The target is a bacterial TusA-related sulfurtransferase, or possibly one domain of it. The site spans one face of a helix, neighbouring strands and nearby loops, and the binder is an antibody Fv.

Target sequence: MAVKFEQTGDGAYSLDVRGYSCPHPQMYTKKALEKMAAGDVLTLQFDNPSSGESILAMCESSGNELIDRADGSDGSTWKIQKA

Starting binder: VH: DVQLQESGPSLVKPSQTLSLTCSVTGDSIRYRSWSWIRKFPGNRLEYMGYVGPSGSAHYNPSLKSRISITRDTSKNQYYLDLNSVTTEDTATYYCANKLLNYWGQGTLVTVSA VL: DIVLTQSPATLSVTPGNSVSLSCRASQSVDRHLHWYQQKSHESPRLLIKYRSRRDSGIPSRFRGRGRGTRFRLSINSVETEDFGMYFCQQSPSKNYTFGGGTKLEIK

Computed backbone of the complex, before any changes:
Amino acid sequence: MAVKFEQTGDGAYSLDVRGYSCPHPQMYTKKALEKMAAGDVLTLQFDNPSSGESILAMCESSGNELIDRADGSDGSTWKIQKA
Amino acid sequence: DVQLQESGPSLVKPSQTLSLTCSVTGDSIRYRSWSWIRKFPGNRLEYMGYVGPSGSAHYNPSLKSRISITRDTSKNQYYLDLNSVTTEDTATYYCANKLLNYWGQGTLVTVSA
Amino acid sequence: DIVLTQSPATLSVTPGNSVSLSCRASQSVDRHLHWYQQKSHESPRLLIKYRSRRDSGIPSRFRGRGRGTRFRLSINSVETEDFGMYFCQQSPSKNYTFGGGTKLEIK
Repeated sequence: MAVKFEQTGDGAYSLDVRGYSCPHPQMYTKKALEKMAAGDVLTLQFDNPSSGESILAMCESSGNELIDRADGSDGSTWKIQKA
Repeated sequence: DVQLQESGPSLVKPSQTLSLTCSVTGDSIRYRSWSWIRKFPGNRLEYMGYVGPSGSAHYNPSLKSRISITRDTSKNQYYLDLNSVTTEDTATYYCANKLLNYWGQGTLVTVSA
Repeated sequence: DIVLTQSPATLSVTPGNSVSLSCRASQSVDRHLHWYQQKSHESPRLLIKYRSRRDSGIPSRFRGRGRGTRFRLSINSVETEDFGMYFCQQSPSKNYTFGGGTKLEIK
């Protein structure tokens, strides 16, 4: 499954990393945020339960902030604001 | 929506510890960073620091020897402790998220003998 | 610390007129400059983030611009509800700092 990083609007991006396991969801999320301007929002989809902690730790170390979460049995959708 | 509310004493004696609680509703505090800010008489705002998702904190260097910011994710609360207060610590204290777009209502704390 | 200097300290205006508030940083903050309004007995309210992006629900008469060390907040056709304090704030440093504020008051 290919990683798909797309601009979905002005200052809005999506990244779908469902089907990947550690460390790939965190690595791809970091790379996506590095391509974005400050204040832009990434909508991130992932489905490996353990990936949430690594993504959160990466956000904290890079200064990016979660601004929304929807966690379910079939995966998670998070919104992250680029610092 | 995320809502924040400060609670704690309104009067503290010099040399004591000022302790405040911020209660958060609308989301778990686990996943965000949470701040304390104060406004002195005369409208000067000072950022005091924050606690992040790991529980690690960052403090304003001018307060570093006196300040502690901690959290309790099971209560969905985070806390400010400011040691060895003087009358110069009299201010309105606010809790807020790190992005500073959600603020509590503020609580005035007076330091007086 | 990054020092933010706001001017003027007080700005008197008749409702309906337009104003511009200044914020100068002691070093470049690039686009990481934010504006807040605080009315009497209220908490600060985020108006403009990242120099020019209005926060949700902020009227279009509020506009921000600038980059680096020089920033301005404009209020077109000031309304009576706009009177109060305005603060700028920088975020590239983890040690956020605020400007000293501009008081917008009725002339």

Heavy-chain residues carry H:, light-chain residues carry L:, and target residues have no prefix. Numbering is sequential along each chain. All structures and outcomes here are computed, with no experiment behind them. Each variant is built on the running best, initially the starting binder, and compared with it.

## Variant 1

Problem: H:R30N, H:R32H, H:S33K and H:S54H are made together. H:R30 forms a salt bridge with E53, H:R32 hydrogen-bonds to the I67 backbone, and H:S33 and H:S54 hydrogen-bond to E65 and E60, respectively. Should we worry about predicted binding?

Solution: Yes, it is predicted to worsen greatly, and the mutations are dropped. No reliable complex emerges. Disturbing so many polar contacts may be too much, but no single mutation can be blamed.

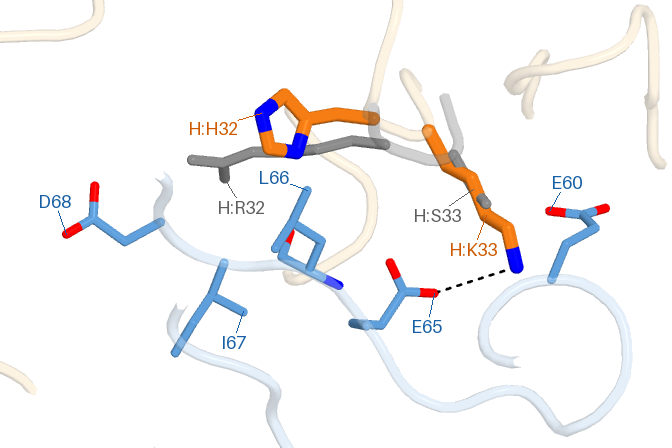
H:R32H and H:S33K near E60, E65 and I67, with old side chains in gray, new ones in orange and target residues in blue. Each close-up shows one of several predicted models, with close polar atoms joined by dashes; the description keeps to bonds found in a majority of the models.

## Variant 2

Problem: H:L99, in CDR-H3, rests against E65. Does H:L99A sacrifice predicted binding strength?

Solution: Yes, predicted strength falls, so leucine stays. Alanine only grazes E65. The H:S33 backbone loses its hydrogen bond to E65 and H:Y31 leaves L56 and L66, although L:Y50 gains contact with Q81 and A83. Leucine's bulk probably helps seat the surrounding loops.

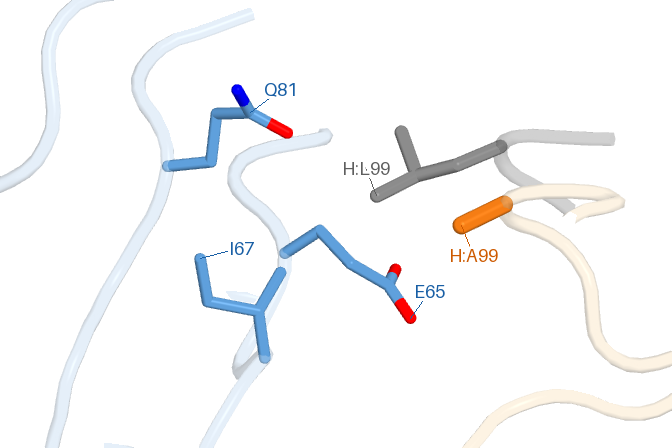
H:L99A beside E65, I67 and Q81.

## Variant 3

Problem: The ring of H:Y31, in CDR-H1, lies against L56, L66 and R69. True or false: H:Y31Q changes predicted binding very little.

Solution: False; predicted binding deteriorates sharply, and tyrosine is kept. The model finds no convincing placement for the antibody. A flexible, polar glutamine probably cannot cover the two leucines and the arginine as a broad aromatic ring does.

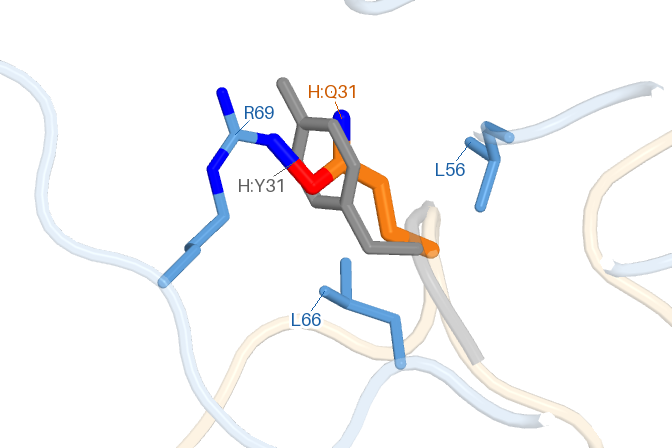
H:Y31Q with L56, L66 and R69.

## Variant 4

Problem: H:R32 binds the I67 backbone, H:G52 skims E60, H:S54 hydrogen-bonds to E60, and H:L99 leans on E65. How do H:R32W, H:G52R, H:S54H and H:L99T together affect predicted recognition of the target?

Solution: Predicted recognition suffers badly, and the set is discarded. The binding arrangement becomes uncertain. Larger side chains may crowd the surface around E60 and I67, though their separate effects are unknown.

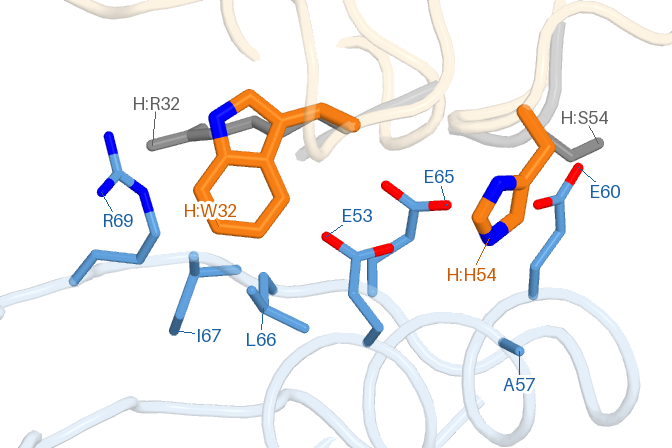
H:R32W and H:S54H near E60 and I67, with the variant laid onto the earlier design's pose.

## Variant 5

Problem: H:D27, in CDR-H1, forms a salt bridge with R69. Is predicted binding preserved in the H:D27N variant?

Solution: No, it is predicted to be reduced, so aspartate remains. Asparagine makes no lasting target contact. The H:R30 bridge to E53 also disappears, as does the packing of H:Y31 on L66 and H:K98 on E65. Since asparagine is similar in size but neutral, the negative charge is probably what secures this edge.

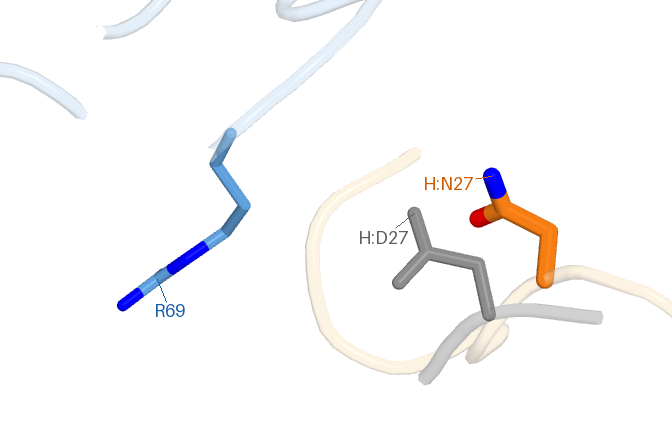
H:D27N beside R69.

## Variant 6

Problem: This variant combines H:R30I, H:S33Y, H:P53L and L:R53K. H:R30 pairs with E53, H:S33 hydrogen-bonds to E65, H:P53 sits against L56 and E60, and L:R53 engages G39 and D40. Is there cause for concern over predicted binding?

Solution: Yes, a steep decline is predicted, and none is retained. No trustworthy complex forms in the model. Isoleucine cannot make a salt bridge and tyrosine needs much more room than serine, but either explanation is tentative.

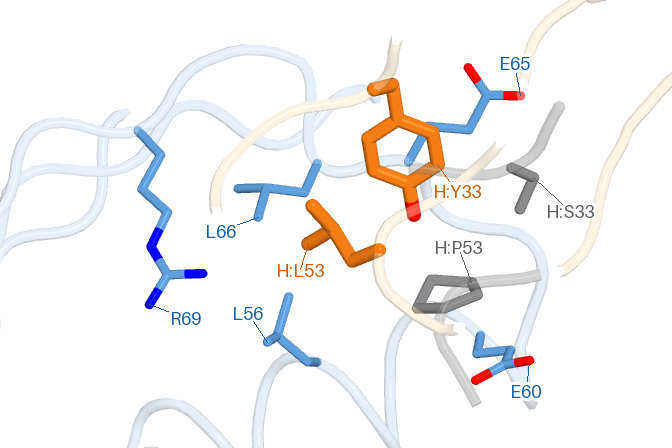
H:P53L and H:S33Y near L56, E60 and E65.

## Variant 7

Problem: H:S56, in CDR-H2, lies just within reach of E60. Does H:S56R cost any predicted binding strength?

Solution: No, predicted strength improves, and this becomes the running best. Arginine still only brushes E60, so direct contacts do not explain the gain. A positive charge near this acidic surface may help through longer-range attraction.

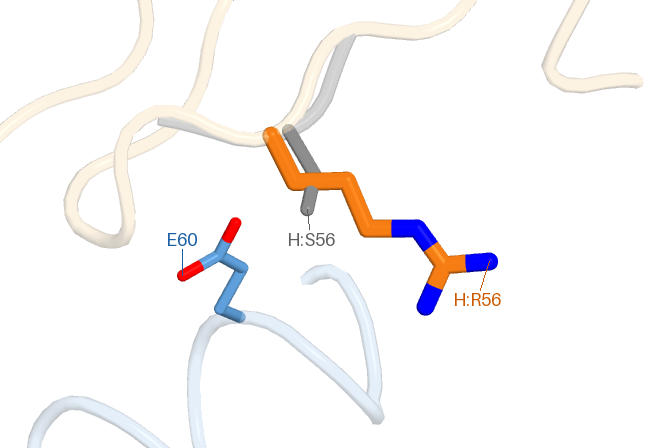
H:S56R beside E60.

## Variant 8

Problem: H:L99 packs against E65. True or false: compared with the running best, H:L99I makes little difference to predicted binding.

Solution: True; predicted binding is about level, so the running best keeps leucine. Isoleucine maintains the E65 contact, and L:R31 settles against A38. A hydrophobic side chain of equal size seems to provide the support that alanine does not.

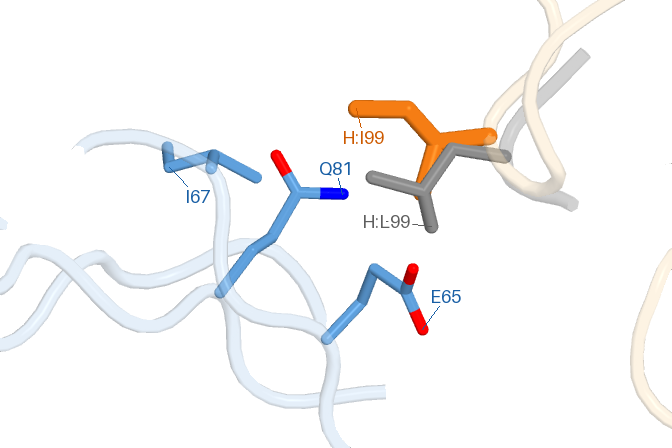
H:L99I with E65, I67 and Q81.

## Variant 9

Problem: H:S33 hydrogen-bonds to E65, H:K98 and H:L99 pack against it, and L:Y50 covers A38, G39 and A83. What do H:S33N, H:K98L, H:L99W and L:Y50E do to predicted recognition?

Solution: Recognition is predicted to suffer severely, and the set is rejected. The antibody has no well-defined position. Rebuilding the surroundings of E65 while adding a negative charge near an acidic site could account for this, but the causes cannot be separated.

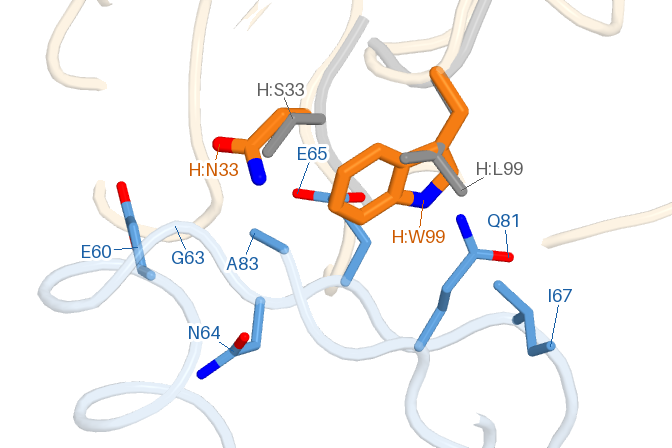
H:L99W and H:S33N around E65, I67 and Q81, with the variant superimposed on the earlier design's pose.

## Variant 10

Problem: L:R51, in CDR-L2, has no persistent contact with the target. Is predicted binding preserved with L:R51I?

Solution: Yes, it is essentially preserved in the model, and the running best stands. Isoleucine also stays clear of the target, which probably explains the tolerance. H:K98 loses its packing against E65 without evident cost.

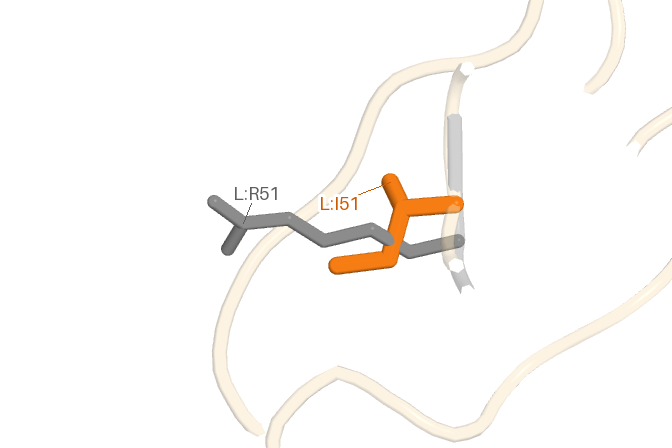
L:R51I, with no target residue close enough to be drawn.

## Variant 11

Problem: H:L99P puts proline in place of the leucine that rests on E65. Should we worry about the effect on predicted binding?

Solution: Yes, binding is predicted to worsen, so proline is not adopted. It scarcely reaches E65, and H:S33 loses its hydrogen bonds to that glutamate. A new H:K98 salt bridge to E65 and L:R31 contact with A38 do not compensate. As with alanine, reduced packing here seems to unsettle H:S33, and proline may also constrain the loop.

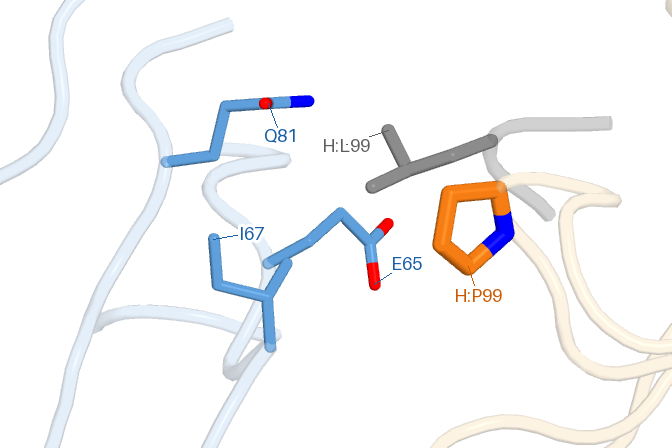
H:L99P next to E65, I67 and Q81.

## Variant 12

Problem: L:S52, in CDR-L2, makes no regular target contact. Does L:S52N sacrifice predicted binding strength?

Solution: No, predicted strength is preserved, and the running best is unchanged. Asparagine does not engage the target either, so exchanging these small polar residues probably leaves the interface undisturbed.

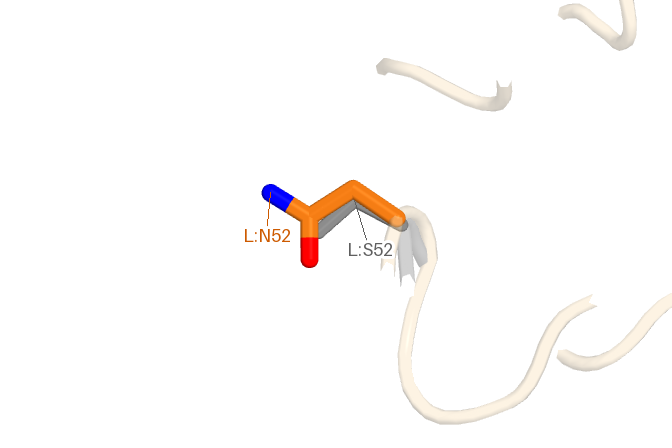
L:S52N, with no target residue near enough to show.

## Variant 13

Problem: L:R31, in CDR-L1, lightly touches A37 and A38. True or false: L:R31N leaves predicted binding nearly unchanged.

Solution: True; the prediction is about the same, and arginine stays. Asparagine keeps a faint contact with A38. These alanines offer no charged partner, so arginine's charge probably contributes little here.

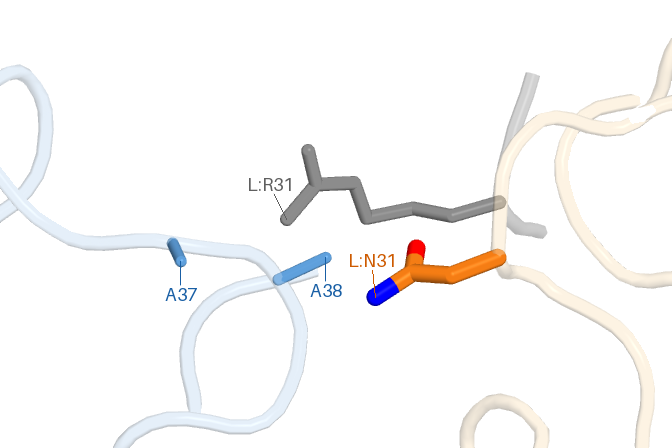
L:R31N near A37 and A38.

## Variant 14

Problem: H:S54, in CDR-H2, hydrogen-bonds to E60 through both its backbone and its hydroxyl. How does H:S54Y affect predicted recognition?

Solution: Predicted recognition suffers greatly, so serine is retained. Tyrosine hydrogen-bonds to the side chain and backbone of E53 and lies against L56, A57 and E60. However, the hydrogen bonds to E60 vanish, and L:R53 no longer packs on G39. Serine's close fit to E60 appears to matter more than tyrosine's wider reach.

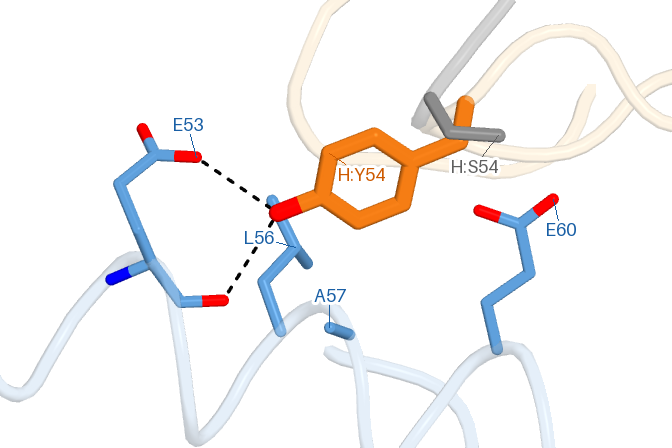
H:S54Y with E53, L56, A57 and E60.

## Variant 15

Problem: H:R56 grazes E60, H:K98 and H:L99 lie against E65, and L:K94 has no stable target contact. Is predicted binding preserved with H:R56G, H:K98R, H:L99R and L:K94Q?

Solution: No, it is predicted to be much reduced, and all are dropped. The model cannot settle on a complex. The set removes the helpful H:R56 and may crowd E65 with arginines, although neither effect is isolated.

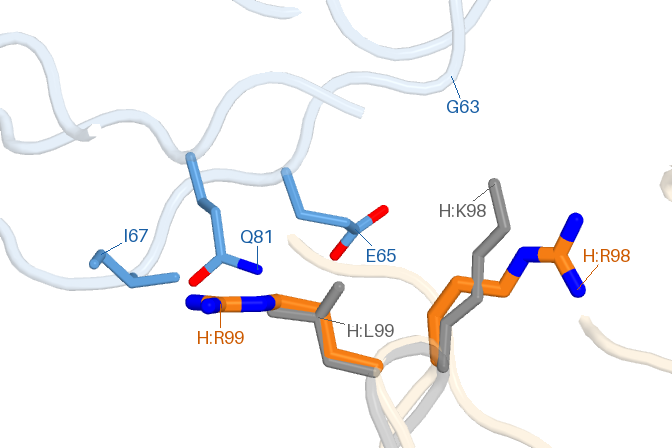
H:L99R and H:K98R near E65, I67 and Q81, with the variant laid onto the earlier design's pose.

## Variant 16

Problem: H:Y31H, H:R56N, H:L99I and L:R53G come together. H:Y31 now packs on L66 and R69, H:R56 skims E60, H:L99 contacts E65, and L:R53 binds the G39 backbone and pairs with D40. Is concern about predicted binding warranted?

Solution: Yes, binding is predicted to be far weaker, and the running best holds. No dependable docking emerges. H:L99I is tolerated alone, so suspicion falls on the smaller ring at H:31 and the lost arginines.

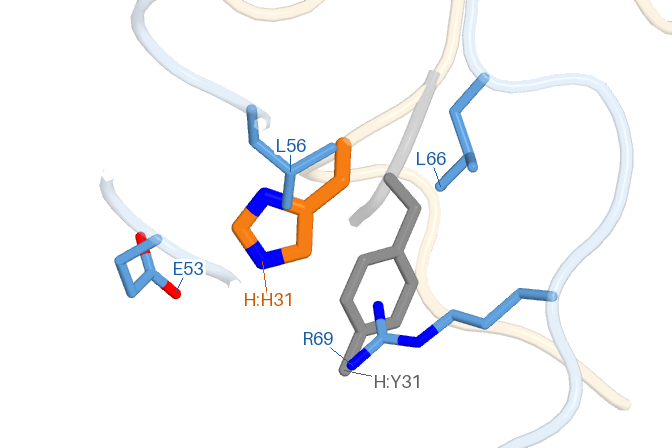
H:Y31H among E53, L56, L66 and R69.

## Variant 17

Problem: H:D27 pairs with R69, H:P53 rests on L56 and E60, L:H32 brushes A38 and A83, and L:R53 engages G39 and D40. Do H:D27Y, H:P53Y, L:H32K and L:R53L sacrifice predicted binding strength?

Solution: Yes, much predicted strength is lost, and the set is discarded. H:Y53 packs on L56, C59 and E60 and hydrogen-bonds to E60, E65 and the L66 backbone. L:K32 packs on A38 and A83 and bonds to the A83 backbone. Yet H:Y27 loses hold of the target, and L:L53 keeps only packing on G39. The lost salt bridges to R69 and D40 may outweigh the additions.

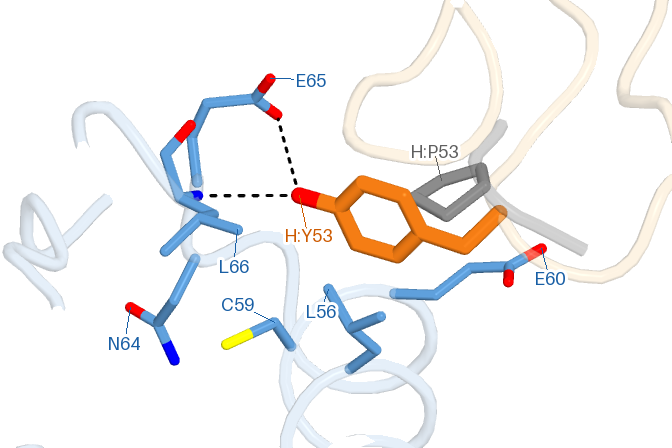
H:P53Y near L56, C59, E60, E65 and L66.

## Variant 18

Problem: H:L99 packs against E65, while L:L33, L:S52 and L:P92 make no sustained target contact. True or false: combining H:L99I, L:L33M, L:S52N and L:P92K changes predicted binding very little.

Solution: False; predicted binding improves, and this becomes the running best. H:I99 still packs on E65, and the new light-chain residues stay off the target. L:R31 gains packing on A38, while L:R53 loses it on G39. These shifts do not clearly explain the gain. H:L99I and L:S52N are each neutral alone, so the other mutations, or the combination, may act indirectly on loop shape or charge.

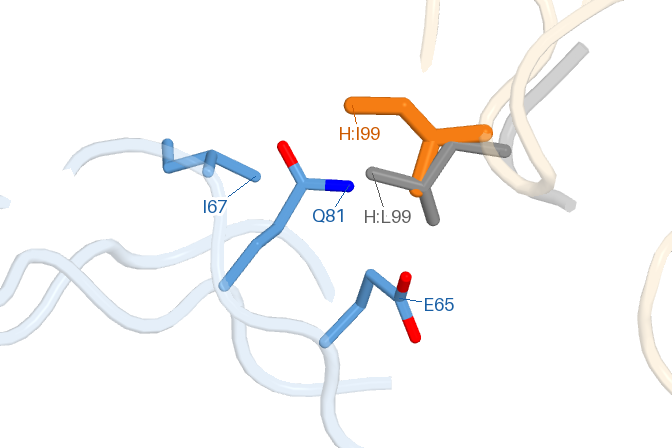
H:L99I alongside E65, I67 and Q81.

## What the target wants

Variant 18 is the overall best, carrying H:S56R, H:L99I, L:L33M, L:S52N and L:P92K. Its interface is modelled with confidence, and its predicted binding is far better than that of the starting binder.

Final binder: VH: DVQLQESGPSLVKPSQTLSLTCSVTGDSIRYRSWSWIRKFPGNRLEYMGYVGPSGRAHYNPSLKSRISITRDTSKNQYYLDLNSVTTEDTATYYCANKILNYWGQGTLVTVSA VL: DIVLTQSPATLSVTPGNSVSLSCRASQSVDRHMHWYQQKSHESPRLLIKYRNRRDSGIPSRFRGRGRGTRFRLSINSVETEDFGMYFCQQSKSKNYTFGGGTKLEIK

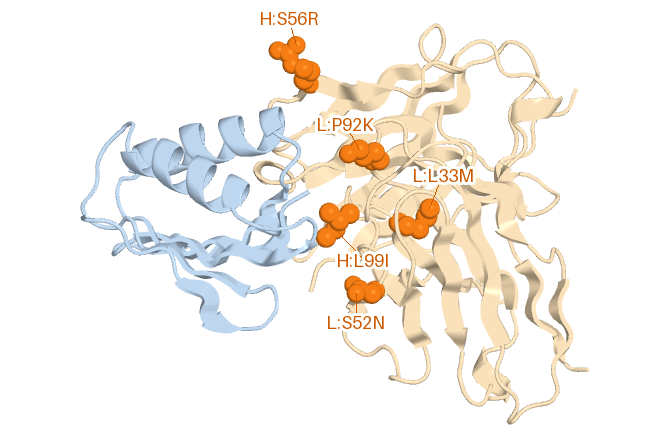
The whole final complex, with the target in pale blue, the binder in pale orange and side chains that differ from the start as orange spheres.

The predictions favor a heavy chain that matches the target's helix and adjoining strand closely. Single mutations support a negative charge at H:27 for R69, an aromatic ring at H:31 against L66 and R69, and a small hydrogen-bonding serine at H:54 for E60. They also favor leucine or isoleucine at H:99 against E65, and arginine over serine at H:56.

The best model also keeps H:R30 paired with E53, H:R32 on the I67 backbone, H:S33 hydrogen-bonded to E65, H:P53 against L56 and E60, and H:K98 against E65. On the light chain, L:Y50 covers A38 and G39, and L:R53 pairs with D40. These positions change only in groups, so their individual needs are less certain. L:31, L:51 and L:52 tolerate the substitutions tried.

The predictions argue against neutralising H:D27, replacing the H:Y31 ring with glutamine, putting a bulky ring at H:54, or using alanine or proline at H:99. They also disfavor changing several contact residues at once, or trading established hydrogen bonds and salt bridges for a wider contact surface.